Engineer: The target is a phage head-tail adapter protein from Bacillaceae.

Target sequence: MRLPSEQVIQLVNKALRETFNDGILIYGQNKTKLSNTKKQIGKEFTQEGTLAFSELSAREQDYSFVDAMSRTLDLKLKTMYPPVLKGKLSNDYTVRIDNVEYNTVKIDRDPNNPYLYWYLQRVGVVNE

Starting binder: SDELKEILNYAVEQLDKELDASDVIYSLYYDLQKLGLIDVSDEEFMKIKKEVMKGFRERIANQ

This is the structural model for those sequences.
Amino acid sequence: MRLPSEQVIQLVNKALRETFNDGILIYGQNKTKLSNTKKQIGKEFTQEGTLAFSELSAREQDYSFVDAMSRTLDLKLKTMYPPVLKGKLSNDYTVRIDNVEYNTVKIDRDPNNPYLYWYLQRVGVVNE
Amino acid sequence: SDELKEILNYAVEQLDKELDASDVIYSLYYDLQKLGLIDVSDEEFMKIKKEVMKGFRERIANQ
């Protein structure tokens, strides 16, 4: 069994210092529930994954961008970029944090680091 | 690869929270790929991550 090199040990120590400690988000999609008569009777949330996050302060340009879309920016979050989300950043994900649900205004990829920036608009409290 | 799996197991050995382990695994995968220290597809990485996380959960359950 091979022991890690000094370079690898330094990368491990760096990774152990980088944490996302402000909470856990659950991302997925809501599907409209229909009755036997095709009337809308609710929504069903299907979880696709979870990510730890750090909460970021939104900047003036973030608010301006979201306002130009006639939407509200309630949270800006940073997460790691899991490979399963490659090619899916323009999906209309629903996000749940604790018992609060948010819609995704956009998800941006950091150009130089494996981070995603989530721009979220609050929908309301989840009642199941 | 066996090398990536060993590095990831080493990195998470002293952690006790699942999401901390997951974040460390992603950070290490990115850095190792960026520096050319591994040559692993995203698909193979996700398989290795699942194995590492399974071992991690078993260790935590036995504490």

Analyst: However plausible they look, all the structures and binding effects here are computed, not measured.

Engineer: What does the replacement L35E do to the binder?

Analyst: It underperforms badly in silico. Leu35, in the binder's second helix, rests against the target's Leu11, and with glutamate no reliable complex is predicted. A charge is probably costly against that hydrophobic side chain.

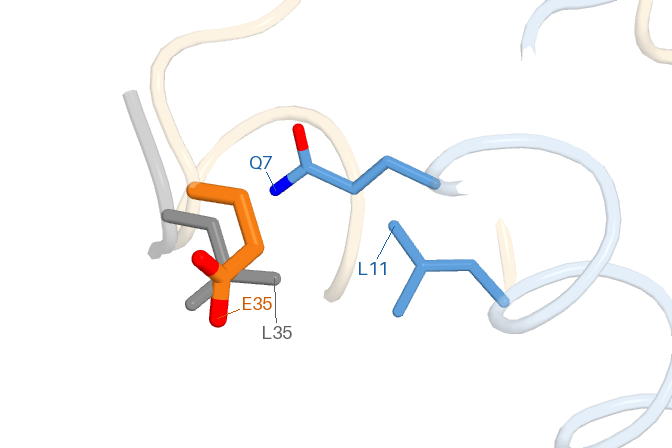
L35E beside the target's Gln7 and Leu11, with the old side chain gray, the new one orange and target residues blue. These views use one predicted model apiece and draw its polar contacts as dashes; some don't hold up in repeat predictions, and the text doesn't count them.

Engineer: And E3D, in the first helix?

Analyst: Predicted binding is essentially unchanged. Neither acid keeps a steady contact with the target, so shortening the side chain seems immaterial. Glu3 stays.

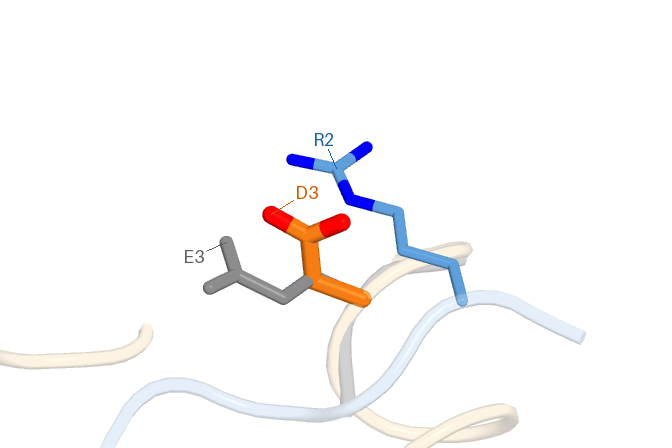
E3D with the target's Arg2.

Engineer: How does D42Y fare in the third helix?

Analyst: Predicted binding is much weaker, and the binder finds no dependable placement. Its Asp42 lies against the target's Pro83 and forms a salt bridge with the target's Lys86. Tyrosine removes the charge and adds bulk, and either could be responsible.

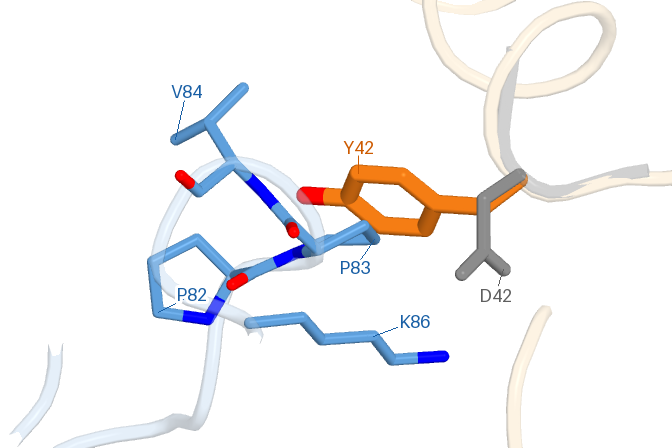
D42Y laid onto the earlier design's pose, with the target's Pro82, Pro83, Val84 and Lys86.

Engineer: What about L32V, in the second helix?

Analyst: It underperforms in silico. The binder's Leu32 also leans on the target's Leu11, which the shorter valine only grazes. Being hydrophobic is apparently not enough without the reach.

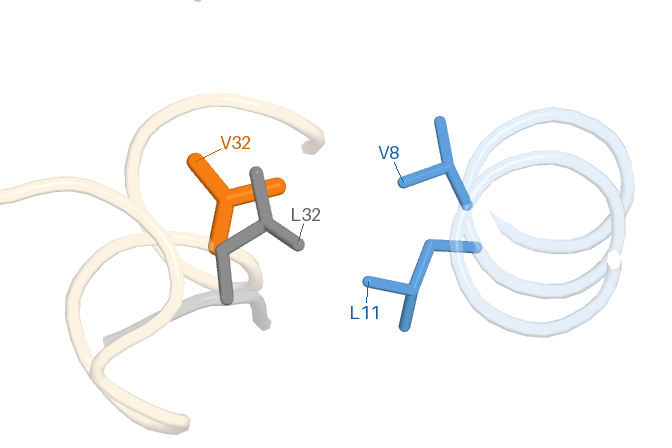
L32V with the target's Val8 and Leu11.

Engineer: And L28F, one turn back along that helix?

Analyst: Predicted binding weakens sharply. The binder's Leu28 fits against the target's Leu11 and Val12, whereas phenylalanine gives no credible docked structure. The rigid ring may be too large for that space. The starting design is still the current lead.

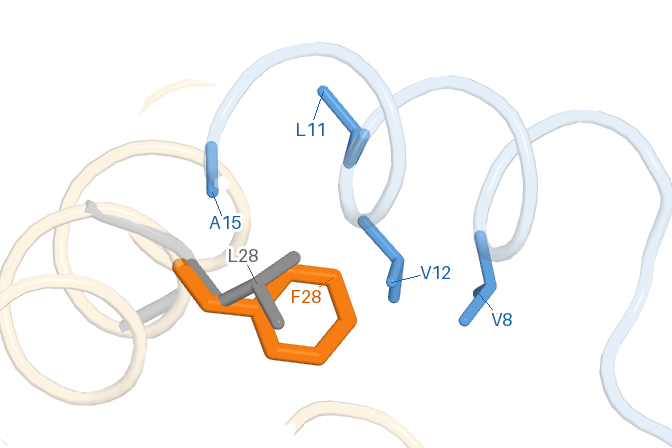
L28F with the target's Val8, Leu11, Val12 and Ala15.

Engineer: What happens with L19H, near the start of the second helix?

Analyst: It outperforms the starting design by a wide margin in silico and becomes the current lead. The binder's Leu19 touches the target's Ile24. Histidine keeps that contact, adds the target's Ala52 and hydrogen-bonds to its Thr50. A ring that can both pack and hydrogen-bond seems well suited to this partly polar strand surface.

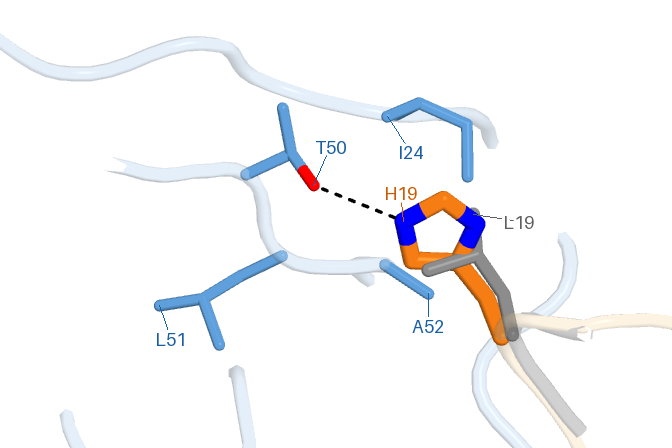
L19H with the target's Ile24, Thr50, Leu51 and Ala52.

Engineer: The next step is D20L, right beside it.

Analyst: Predicted binding is weaker, so Asp20 stays. That aspartate just brushes the target's Asn21, while leucine settles against the target's Thr19. The contacts don't explain the decline, though these polar neighbors may be poor company for leucine.

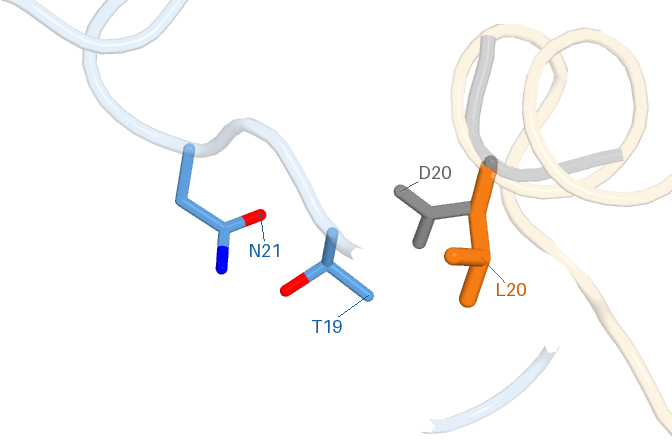
D20L with the target's Thr19 and Asn21.

Engineer: How about V24A, also in the second helix?

Analyst: Predicted binding is stronger, making this the current lead. The binder's Val24 touches the target's Ala15 and Leu16, and alanine keeps only Ala15. Elsewhere, though, the binder's Gln14 gains the target's Leu16, and the binder's Leu28 gains the target's Ala15. A smaller side chain may let the helices sit closer together.

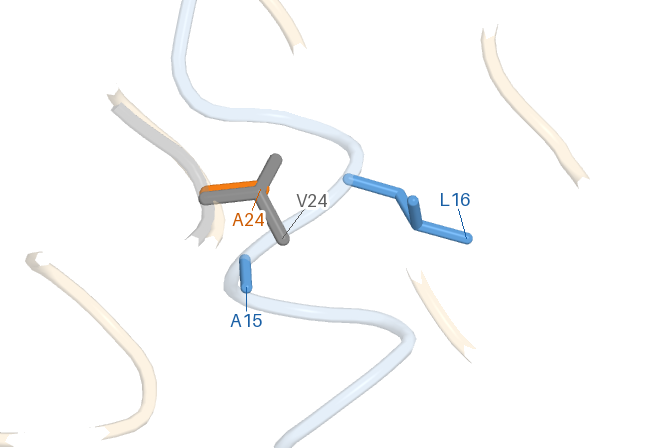
V24A with the target's Ala15 and Leu16.

Engineer: What does S27R do, a turn further on?

Analyst: In silico it underperforms the current lead heavily. The binder's Ser27 sits on the target's Ala15. Arginine extends to the target's Met80 and Glu18 as well, forming a salt bridge with Glu18 and a hydrogen bond to its backbone. Meanwhile the binder's Asp23, Ala24 and Asp31 lose their packing against the target's Phe20, Ala15 and Leu11, respectively. In this setting, arginine seems to make its contacts at its neighbors' expense.

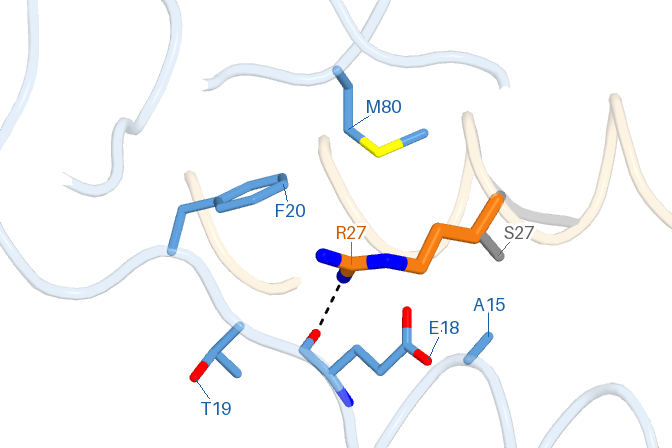
S27R with the target's Ala15, Glu18, Thr19, Phe20 and Met80.

Engineer: Suppose Y10H, Q14Y, D23N and L28I come together.

Analyst: Predicted binding is far weaker. In the binder's first helix, position 10 lets go of the target's Pro4 and Val12, and position 14 of its Leu16. The binder's Asn23 keeps the target's Met80 but not Phe20, and its Ile28 keeps Val12 and Ala15 but not Leu11. The binder's Ala24 and Tyr29 also lose the target's Ala15 and Pro83, respectively. The widespread loss of hydrophobic packing is a likely cause, but no one replacement can be blamed.

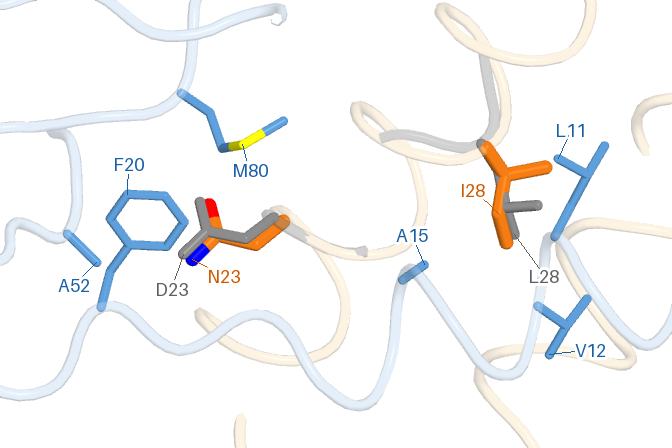
L28I and D23N with the target's Leu11, Val12, Ala15, Phe20, Ala52 and Met80.

Engineer: And Q14H, D23E, D42Y and F45Y in one step?

Analyst: That set underperforms severely in silico, with no trustworthy complex. It alters binder residues that meet the target's Leu16, Phe20, Met80, Pro83 and Lys86. D42Y has the same effect alone and could be sufficient, so this says little about the other replacements.

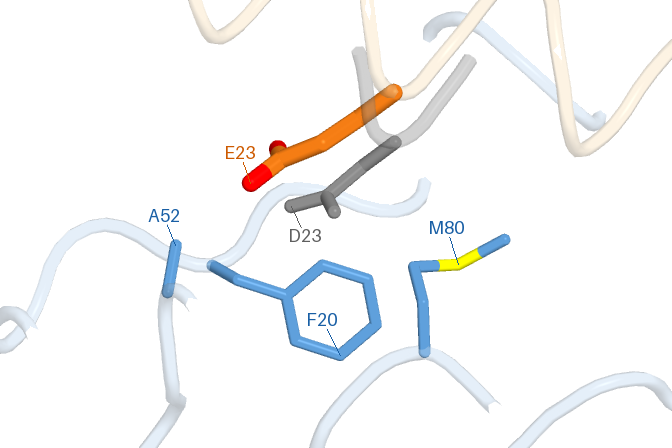
D23E with the target's Phe20, Ala52 and Met80.

Engineer: What about combining D23N, S27R, Y30F and K54A?

Analyst: The combination outperforms the current lead in silico, and all four are carried forward. The binder's Arg27 again touches the target's Ala15 and forms a salt bridge with Glu18. Now it also packs against the target's Pro114 and Lys14, despite the latter's like charge, and hydrogen-bonds to its Asn113 and Tyr115.

The binder's Tyr30 contacts the target's Lys86 and Pro114 and hydrogen-bonds to the Tyr81 backbone. Phenylalanine, lacking the hydroxyl, lies along the target's Asn112, Asn113 and Pro114 loop instead. The binder's Asn23 keeps the target's Met80 but drops Phe20, its Ala24 slips off the target's Ala15, and position 54 has no steady contact either way.

Engineer: How does that square with S27R alone?

Analyst: Arginine's value seems to depend on its surroundings. The changes at binder positions 23 and 30 may let it turn toward the target's Asn113 and Tyr115, but no single replacement can be given the credit.

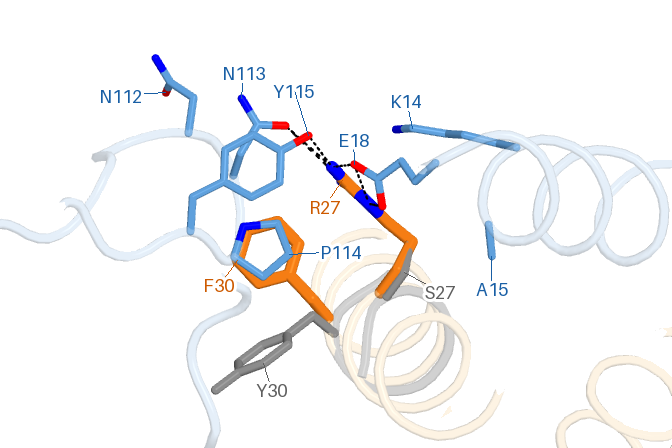
S27R and Y30F with the target's Lys14, Ala15, Glu18, Asn112, Asn113, Pro114 and Tyr115.

Engineer: From there, what does A24H do?

Analyst: Predicted binding becomes much weaker. The binder's Ala24 now hardly reaches the target's Ala15, while histidine contacts both Ala15 and Leu16. But the binder's Gln14 loses the target's Leu16, and the target's Lys14 loses both its packing with the binder's Arg27 and its salt bridge with the binder's Asp31. As the comparison with valine suggests, bulk here probably holds the helices apart.

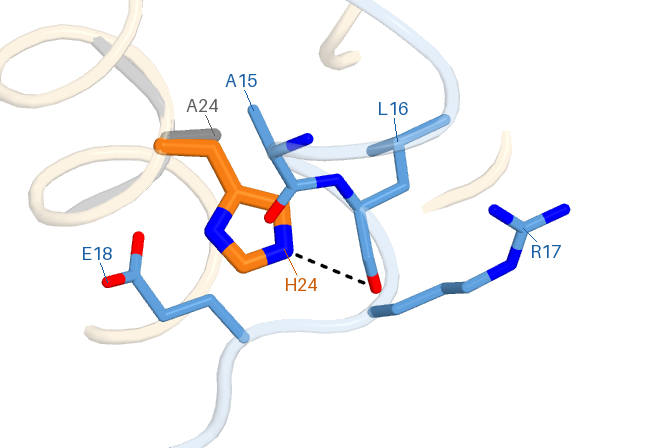
A24H with the target's Ala15, Leu16, Arg17 and Glu18.

Engineer: And Y10F, in the first helix?

Analyst: It performs about level with the current lead in silico, and Tyr10 stays. Both rings cover the target's Pro4 and Val12, so the hydroxyl appears dispensable.

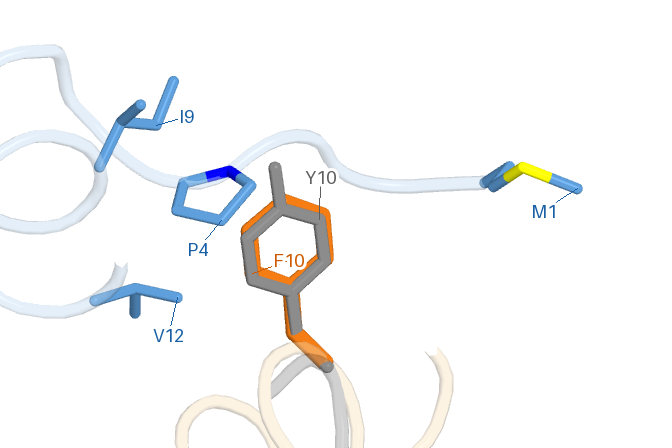
Y10F with the target's Met1, Pro4, Ile9 and Val12.

Engineer: How do Y10V, Y26L, R27M and D42I fare together?

Analyst: They underperform by a large margin in silico. The binder's Val10 no longer reaches the target's Pro4 and Val12, although its Leu26 still covers the target's Met80, Pro82 and Pro83. The binder's Met27 packs against the target's Ala15, Glu18, Met80 and Tyr115, without arginine's salt bridge or hydrogen bonds. Its Ile42 keeps the target's Pro83 but loses the salt bridge to Lys86. Any of these losses could contribute.

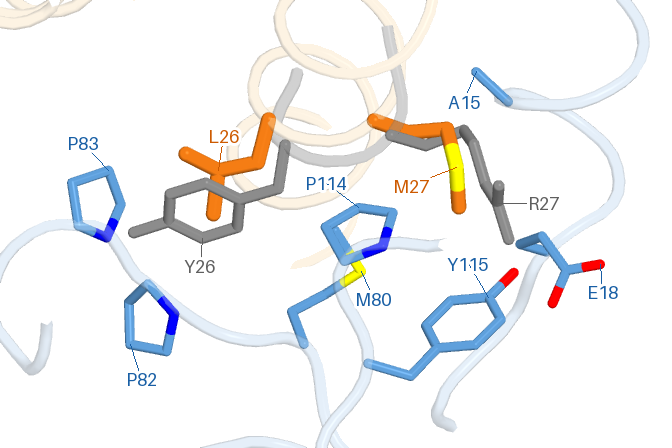
R27M and Y26L with the target's Ala15, Glu18, Met80, Pro82, Pro83, Pro114 and Tyr115.

Engineer: What about A11Y, in the first helix?

Analyst: Predicted binding is far weaker. Tyrosine touches the target's Val12 just as alanine does, but the binder's Tyr10 loses that same residue and its Gln14 loses the target's Leu16. The large ring probably acts as a wedge, so Ala11 stays.

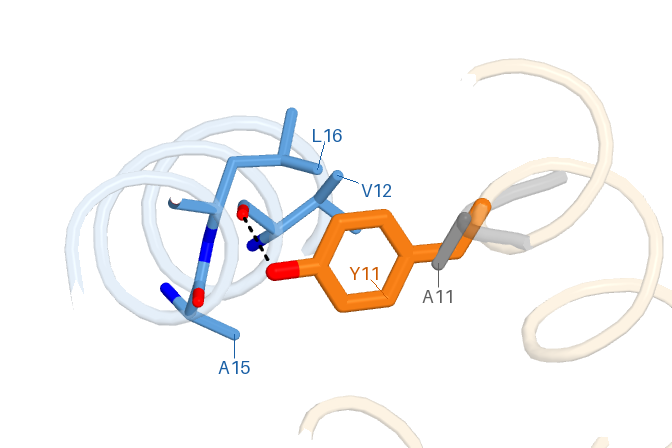
A11Y with the target's Val12, Ala15 and Leu16.

Engineer: Which design comes out best overall?

Analyst: The one carrying L19H, D23N, V24A, S27R, Y30F and K54A. Its predicted binding is far stronger than the starting design's, and its interface is modelled with confidence.

Final binder: SDELKEILNYAVEQLDKEHDASNAIYRLYFDLQKLGLIDVSDEEFMKIKKEVMAGFRERIANQ

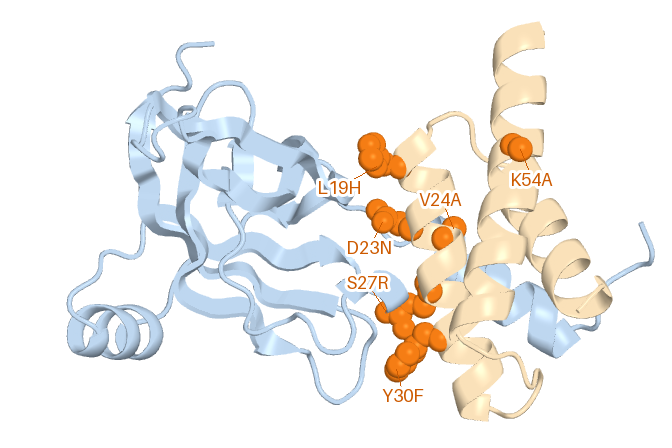
The whole final complex, with the target pale blue, the binder pale orange and side chains that differ from the start as orange spheres.

Engineer: So what does this target want from a binder?

Analyst: The predictions favor close hydrophobic packing on the target helix bearing Leu11, Val12, Ala15 and Leu16. That means leucines at binder positions 28, 32 and 35, small residues at 11 and 24, and tyrosine or phenylalanine at 10.

Around that core, they favor the binder's His19 by the target's Ile24, Thr50 and Ala52, and its Asp42 paired with the target's Lys86. The binder's Arg27 is favored toward the target's Glu18, Asn113 and Tyr115, but only in the set with Asn23, Phe30 and Ala54. The best design also pairs the binder's Asp31 with the target's Lys14 and covers the target's Pro83 with its own Tyr26, Phe45 and Met46, though these binder positions are never varied alone.

The predictions argue against large rings at binder positions 11, 24, 28 and 42, a negative charge at 35, a shorter side chain at 32 and leucine at 20. More broadly, they disfavor gaining a contact at one position by breaking those around it.